Designing a minibinder against a YCII-related domain

The target was a YCII-related domain-containing protein from Bacteroidota.

Target sequence: MKYFIEMFSPKQAWLDLSKEEKSAYLTHVNESSQGLMDQGVAIVSMNENDKDTIQRVDYNFFVIWTIPTDELANAVQKLIVSEGWFNYFDQLNLKGDSTDIFEKLINI

Starting binder sequence: DDVMEGWALWYEASQHRFQINVANDQIAKAREIMRTSPPGSRAYRAAEAMLASAQKNLVRAKAELEKTKAQIEEVKARR

Predicted complex (target, then binder):
Amino acid sequence: MKYFIEMFSPKQAWLDLSKEEKSAYLTHVNESSQGLMDQGVAIVSMNENDKDTIQRVDYNFFVIWTIPTDELANAVQKLIVSEGWFNYFDQLNLKGDSTDIFEKLINI
Amino acid sequence: DDVMEGWALWYEASQHRFQINVANDQIAKAREIMRTSPPGSRAYRAAEAMLASAQKNLVRAKAELEKTKAQIEEVKARR
Repeated sequence: MKYFIEMFSPKQAWLDLSKEEKSAYLTHVNESSQGLMDQGVAIVSMNENDKDTIQRVDYNFFVIWTIPTDELANAVQKLIVSEGWFNYFDQLNLKGDSTDIFEKLINI
Repeated sequence: DDVMEGWALWYEASQHRFQINVANDQIAKAREIMRTSPPGSRAYRAAEAMLASAQKNLVRAKAELEKTKAQIEEVKARR
């Protein structure tokens, strides 16, 4: 099981869209993602990034996903690109499995 | 914001899919511990309890997902 984290802020191109255009785009992305969600791709949470966090990443929002397989994780990433998401949002991603982080840190 | 009752139901469905993913991961972990641990050991007994709990959570989460999916289809049919 993979965790996949999107951290993003709107670009000017997003801000220039009308409310109707923004809604239509998000509806389309949601509909395009349905096949992947039916296969087990799931949103854990959608969040605003709190401004009072020490060592804060400078992005407005973040979304946490669980994804059952590497194949589905690759498909999610391809969908984000094909939908033109990065034309509207400045974004960085994280992806990984759970691990014993203390063991990893000790053995570095 | 009442723009999308469908959006709220979609998010709810995703929460149930997340619970399914967690339950399946816990089932797999529990089964591996039981395969590699002596029967009746402390690790085996803890994994047995984790398996039973995760299986119950899986059944519940699947039932909740089907309810939410039915609600989504009902909303779509009314539009």

Every structure and binding outcome described here came from computation rather than experiment.

The first variant carried K76->R, in the binder's second helix, and was predicted to be neutral. K76 had no stable contact with the target, and the arginine only grazed target Q34. The starting design remained the running best.

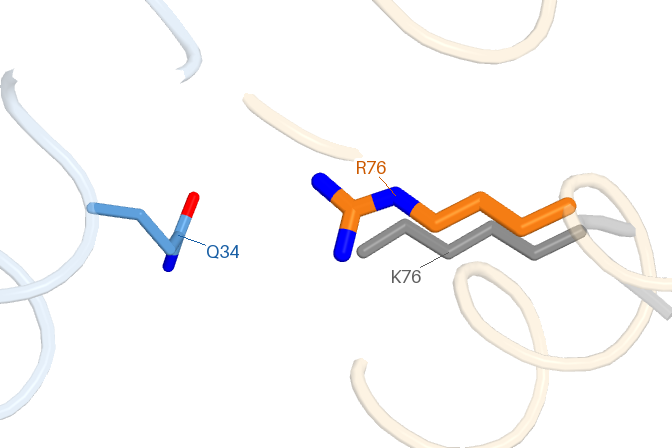
K76->R near target Q34, with the old side chain in gray, the new one in orange and target residues in blue. These views use one predicted model apiece and draw its polar contacts as dashes; the text goes by what most predictions agree on, which may be fewer bonds.

The mutations G6->Y and W7->F, in the first helix, were together predicted to be beneficial. G6 had made no lasting contact, whereas the tyrosine lay against target T27, N30 and E31 and hydrogen-bonded to E31. The smaller ring of F7 kept target L26 and T27 and exchanged N30 for S23. Binder Y11 also gained a hydrogen bond to the backbone of target M46, and binder K76 a salt bridge to target E31. The two rings probably covered this target helix better than the lone tryptophan had. This variant became the running best.

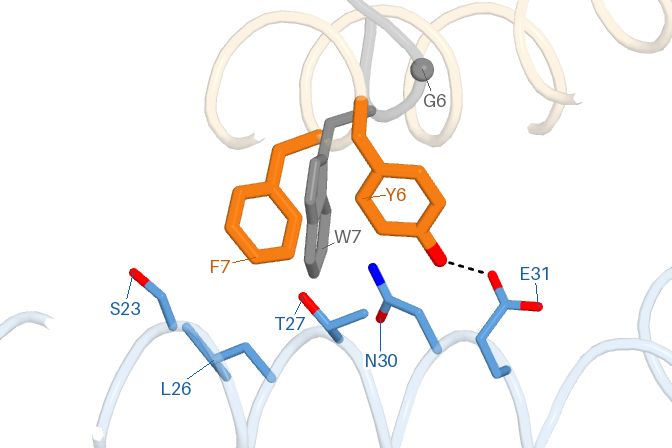
G6->Y and W7->F with target S23, L26, T27, N30 and E31.

Combining Y6->N with N21->Y was predicted to be strongly deleterious. No reliable bound arrangement emerged, so only the old contacts offered clues. One mutation removed the ring lying on the target helix. The other put a bulky ring where a small amide had hydrogen-bonded to target T66 and the backbone of G40. Either could have been responsible, and neither was kept.

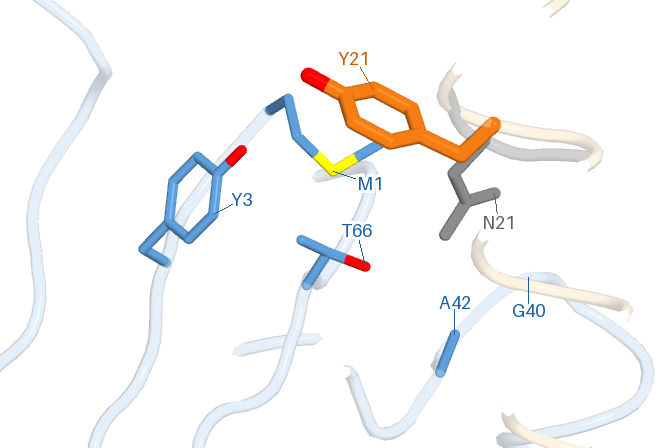
N21->Y with target M1, Y3, G40, A42 and T66.

With R17->K, the binder was predicted to bind more weakly. Lysine preserved the salt bridge to target D38, the packing on target M37 and the hydrogen bond to its backbone. The losses lay elsewhere, between binder Y6 and target E31, binder F7 and target S23, and binder W10 and target M37. Arginine's longer, flat-ended side chain may have seated the helix better, although the local contacts did not explain the difference. R17 was retained.

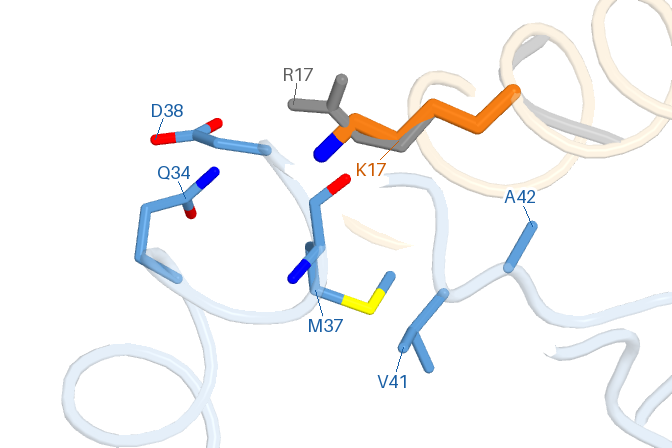
R17->K with target Q34, M37, D38, V41 and A42.

A variant carrying W10->Y, N21->Q, K69->E and K76->R was predicted to bind far more weakly, and it could not be placed on the target with confidence. Binder W10 had spanned target N30, M37, I43 and M46, a reach that tyrosine might not match. Glutamine lengthened the hydrogen-bonding side chain at position 21, and glutamate at 69 could have repelled the nearby target D38. Binder K76 had paired with target E31. The effects could not be separated, and all four mutations were dropped.

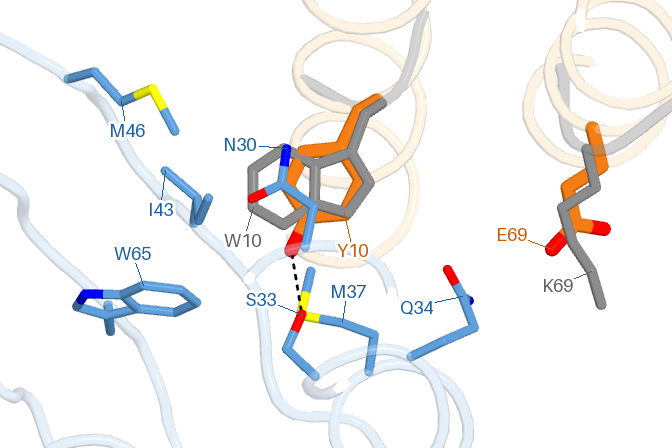
W10->Y and K69->E with target N30, S33, Q34, M37, I43, M46 and W65.

The pair Q15->E and R17->M was predicted to be deleterious. Position 15 only brushed the target before and after. Methionine at 17 rested on target G40 and A42, but gave up the salt bridge to D38 and the backbone hydrogen bond to M37, which its nonpolar side chain could not supply. Binder K69 paired with target D38 instead, while binder Y6 and K76 lost their polar links to target E31. The running best was unchanged.

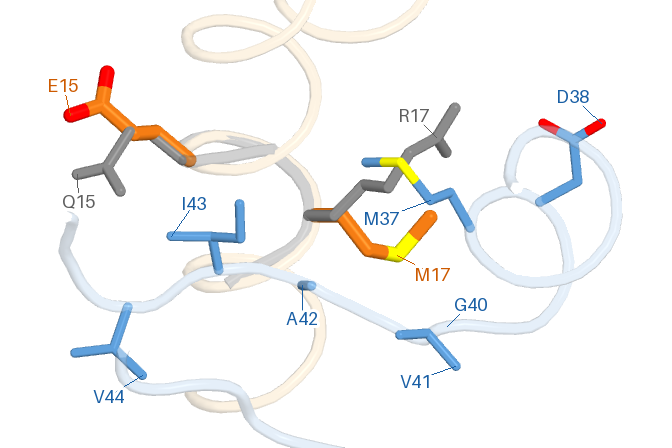
Q15->E and R17->M with target M37, D38, G40, V41, A42, I43 and V44.

Tighter binding was predicted for F18->H together with R79->M. Histidine kept the phenylalanine's packing on target V44 and T66 and added a hydrogen bond to T66, while binder N21 gained one to the backbone of that threonine. At the binder's C terminus, methionine lost the arginine's marginal contact with target T27. A ring with polar atoms suits a patch of valine and threonine, so H18 was the likelier contributor, though it was not tested alone. Both mutations entered the running best.

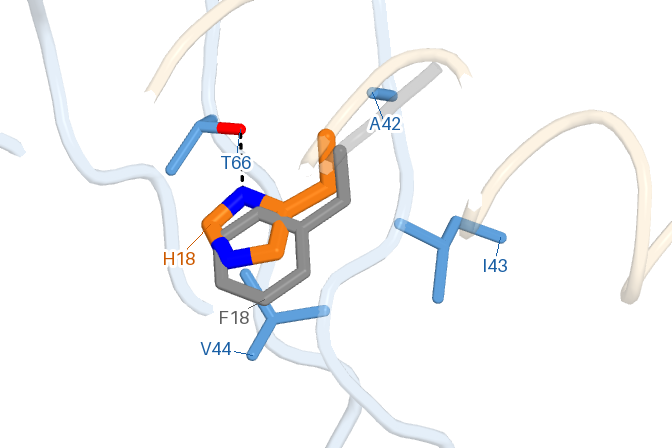
F18->H with target A42, I43, V44 and T66.

The variant with Y6->L and D25->K was predicted to bind much more weakly. Leucine held none of the tyrosine's contacts, and binder position 25 traded packing on target M1 for a hydrogen bond to target S98. Binder W10 left target M37, I43 and M46 for T27 and E31, suggesting that the interface had slipped away from its hydrophobic center. The variant was discarded.

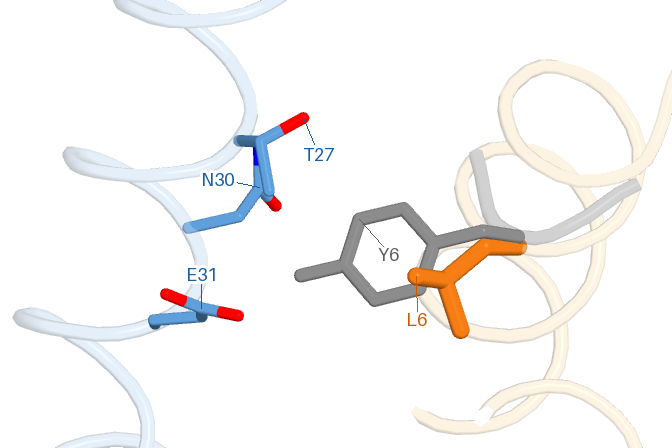
Y6->L with target T27, N30 and E31.

Introducing Y6->P and K29->R was predicted to be highly deleterious. Proline, which also tends to disturb helices, made no stable contact, and the new arginine barely reached target S98. Binder W10 gained a hydrogen bond to target N30, but binder K76 lost its salt bridge to target E31. Removal of the tyrosine was again a plausible cause, and the running best stood.

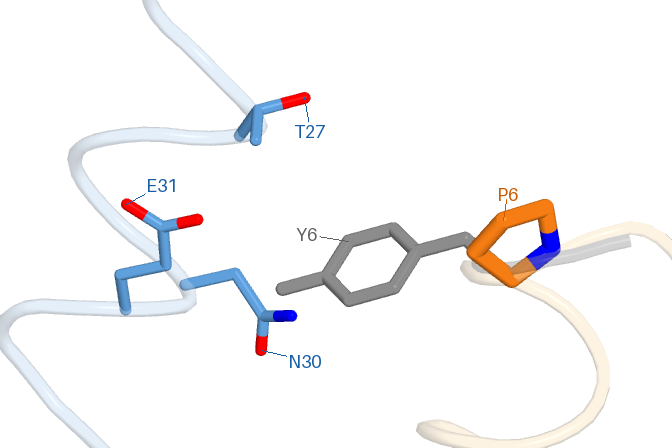
Y6->P with target T27, N30 and E31.

For W10->Y with Y11->M, the prediction was much weaker binding. Y10 still touched target N30, M37 and I43 and added a hydrogen bond to S33, but no longer reached M46. M11 kept target I43 and M46 while losing S45 and the hydrogen bond to the M46 backbone. One new polar contact apparently could not make up for smaller side chains over this largely hydrophobic surface. Neither mutation was carried forward.

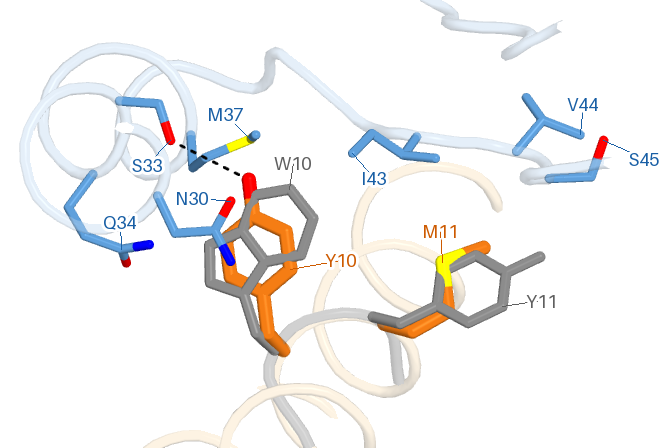
W10->Y and Y11->M with target N30, S33, Q34, M37, I43, V44 and S45.

The single mutation Q19->P was predicted to be beneficial. Neither residue made a stable contact with the target, so the effect was presumably indirect. Binder S14 now hydrogen-bonded to target I43 through its own backbone, binder Q15 bonded to the backbone of target V44, and binder F7 regained target S23. Binder W10 and D25 lost their packing on target M46 and M1, respectively. Because proline lacks a backbone NH, it may have freed a carbonyl or bent the helix in a way that suited the target strand. This variant became the running best.

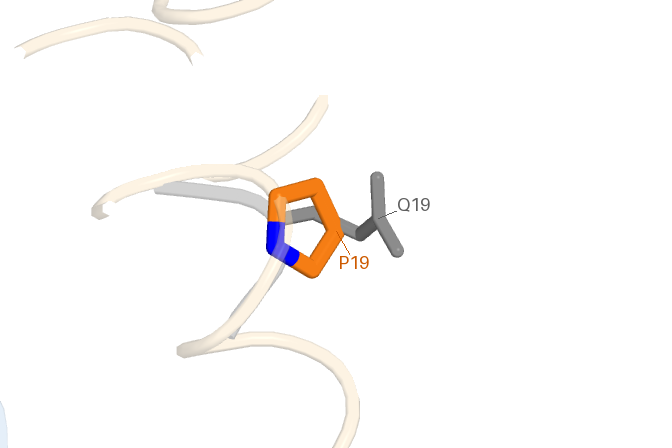
Q19->P, with no target residue close enough to be drawn.

Together, D2->L, Y6->F, W10->M and Y11->L were predicted to weaken binding greatly. Position 2 stayed clear of the target. F6 held none of the tyrosine's contacts despite keeping a ring, and M10 touched only target Q34 in place of N30, M37 and I43. L11 retained target I43 and M46 but lost S45 and the backbone hydrogen bond. Hydrophobicity alone seemed a poor substitute for the shape and polar groups of the original aromatics, and the variant was set aside.

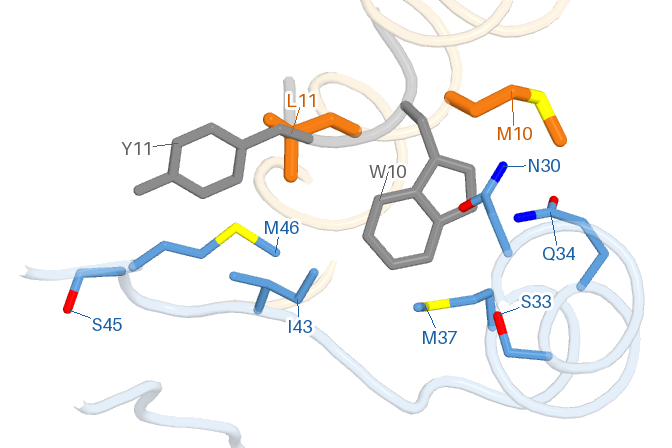
W10->M and Y11->L with target N30, S33, Q34, M37, I43, S45 and M46.

The binder with Y11->M and Q15->M was predicted to bind more weakly. M11 touched only target M46, and M15 settled against target I43. The hydrogen bonds from these positions to the backbones of target M46 and V44 both disappeared, suggesting that this strand favored polar partners as well as packing. Y11 and Q15 were retained.

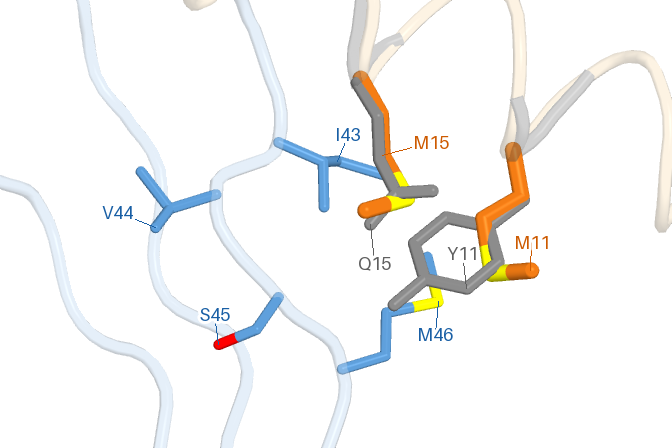
Y11->M and Q15->M with target I43, V44, S45 and M46.

On its own, F7->Y was predicted to be strongly deleterious. The tyrosine hydrogen-bonded to target S23 and T27, but of the phenylalanine's packing partners, S23, L26 and T27, it kept only L26. Binder K69 also lost its salt bridge to target D38. The hydroxyl may have displaced the ring from a close fit, a reminder that added hydrogen bonds need not improve an interface. F7 stayed in the running best.

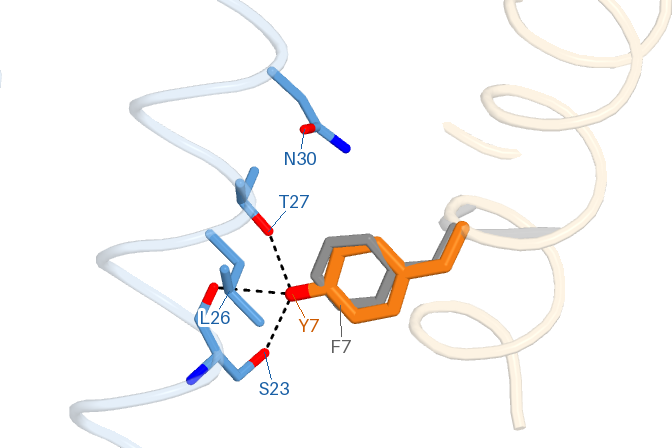
F7->Y with target S23, L26, T27 and N30.

Much weaker binding was predicted for H18->E. Glutamate kept a hydrogen bond to target T66 but lost the packing on V44 and T66, and binder R17 lost contact with target A42. Since both phenylalanine and histidine had packed here, the ring probably mattered more than the hydrogen bond, and a charge beside valine may have added a cost. The mutation was not kept.

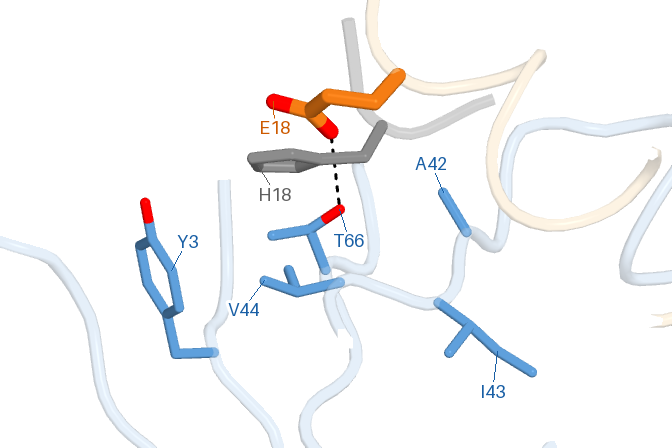
H18->E with target Y3, A42, I43, V44 and T66.

The combination of S14->N, K56->A, I72->T and K76->R was predicted to bind more tightly. N14 preserved the backbone hydrogen bond and packing with target I43 and extended to M37, while binder Q15 gained packing on I43. Positions 56 and 72 made no stable target contact. R76 only grazed target E31, where lysine had formed a salt bridge, and binder Y6 lost target N30 and E31. Fuller packing around position 14 may have outweighed these losses, although no variant isolated it. All four mutations joined the running best.

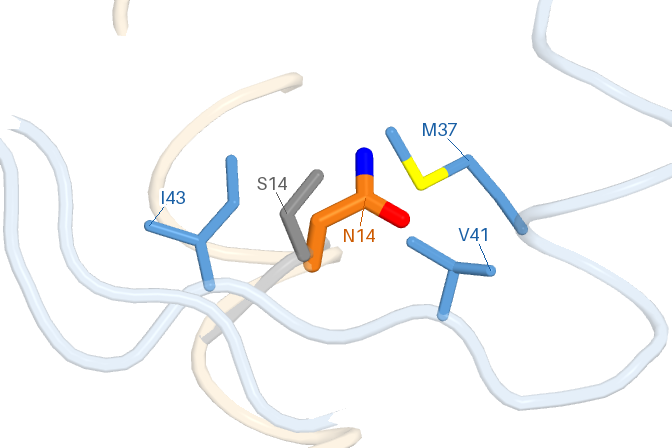
S14->N with target M37, V41 and I43.

The mutation R76->Y was predicted to be neutral. The tyrosine lay against target T27 and E31, where arginine had barely made contact, and binder Y6 recovered its hydrogen bond to E31. These additions brought no clear predicted benefit, consistent with a peripheral site, and R76 was retained.

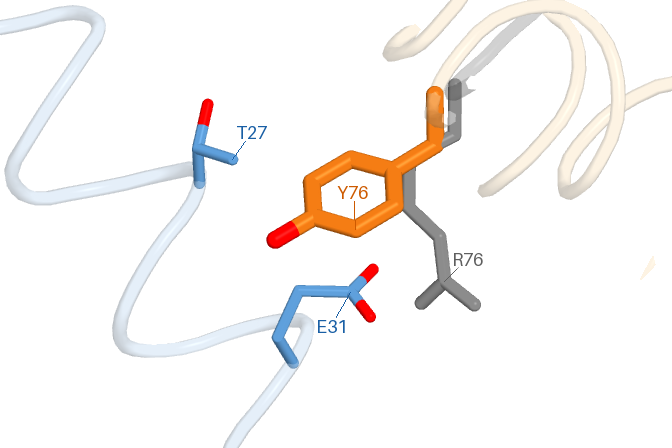
R76->Y with target T27 and E31.

The best design overall carried G6->Y, W7->F, S14->N, F18->H, Q19->P, K56->A, I72->T, K76->R and R79->M. It had a confidently modelled interface and was predicted to bind much more tightly than the starting design.

Final binder sequence: DDVMEYFALWYEANQHRHPINVANDQIAKAREIMRTSPPGSRAYRAAEAMLASAQANLVRAKAELEKTKAQTEEVRARM

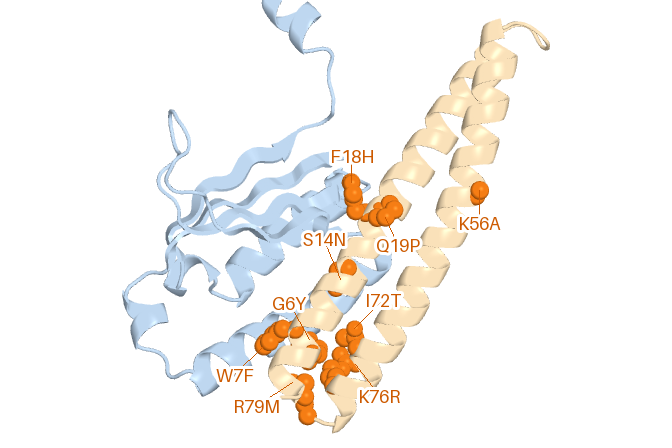
The final complex, with the target in pale blue, the binder in pale orange and side chains that differ from the start as orange spheres.

For this target, the predictions favored an interface carried by the binder's first helix, with aromatic residues at one end. Y6 and F7 covered the target helix around S23, L26 and T27, W10 bridged target N30, M37 and I43, and Y11 combined packing on the target strand with a hydrogen bond to the M46 backbone. Further along, they favored polar side chains that also packed: N14 and Q15 along target I43 and V44, R17 at target M37 and D38, H18 on target V44 and T66, and N21 at target G40 and T66. Proline at binder position 19 helped without a stable contact of its own. In the second helix, K69 paired with target D38, while position 76 tolerated arginine or tyrosine.

The predictions disfavored tyrosine at binder position 7, lysine at 17 and glutamate at 18. Every variant that replaced Y6, W10, Y11 or N21 also fared worse, though always with other mutations present. Above all, they argued against giving up close aromatic packing for an extra hydrogen bond.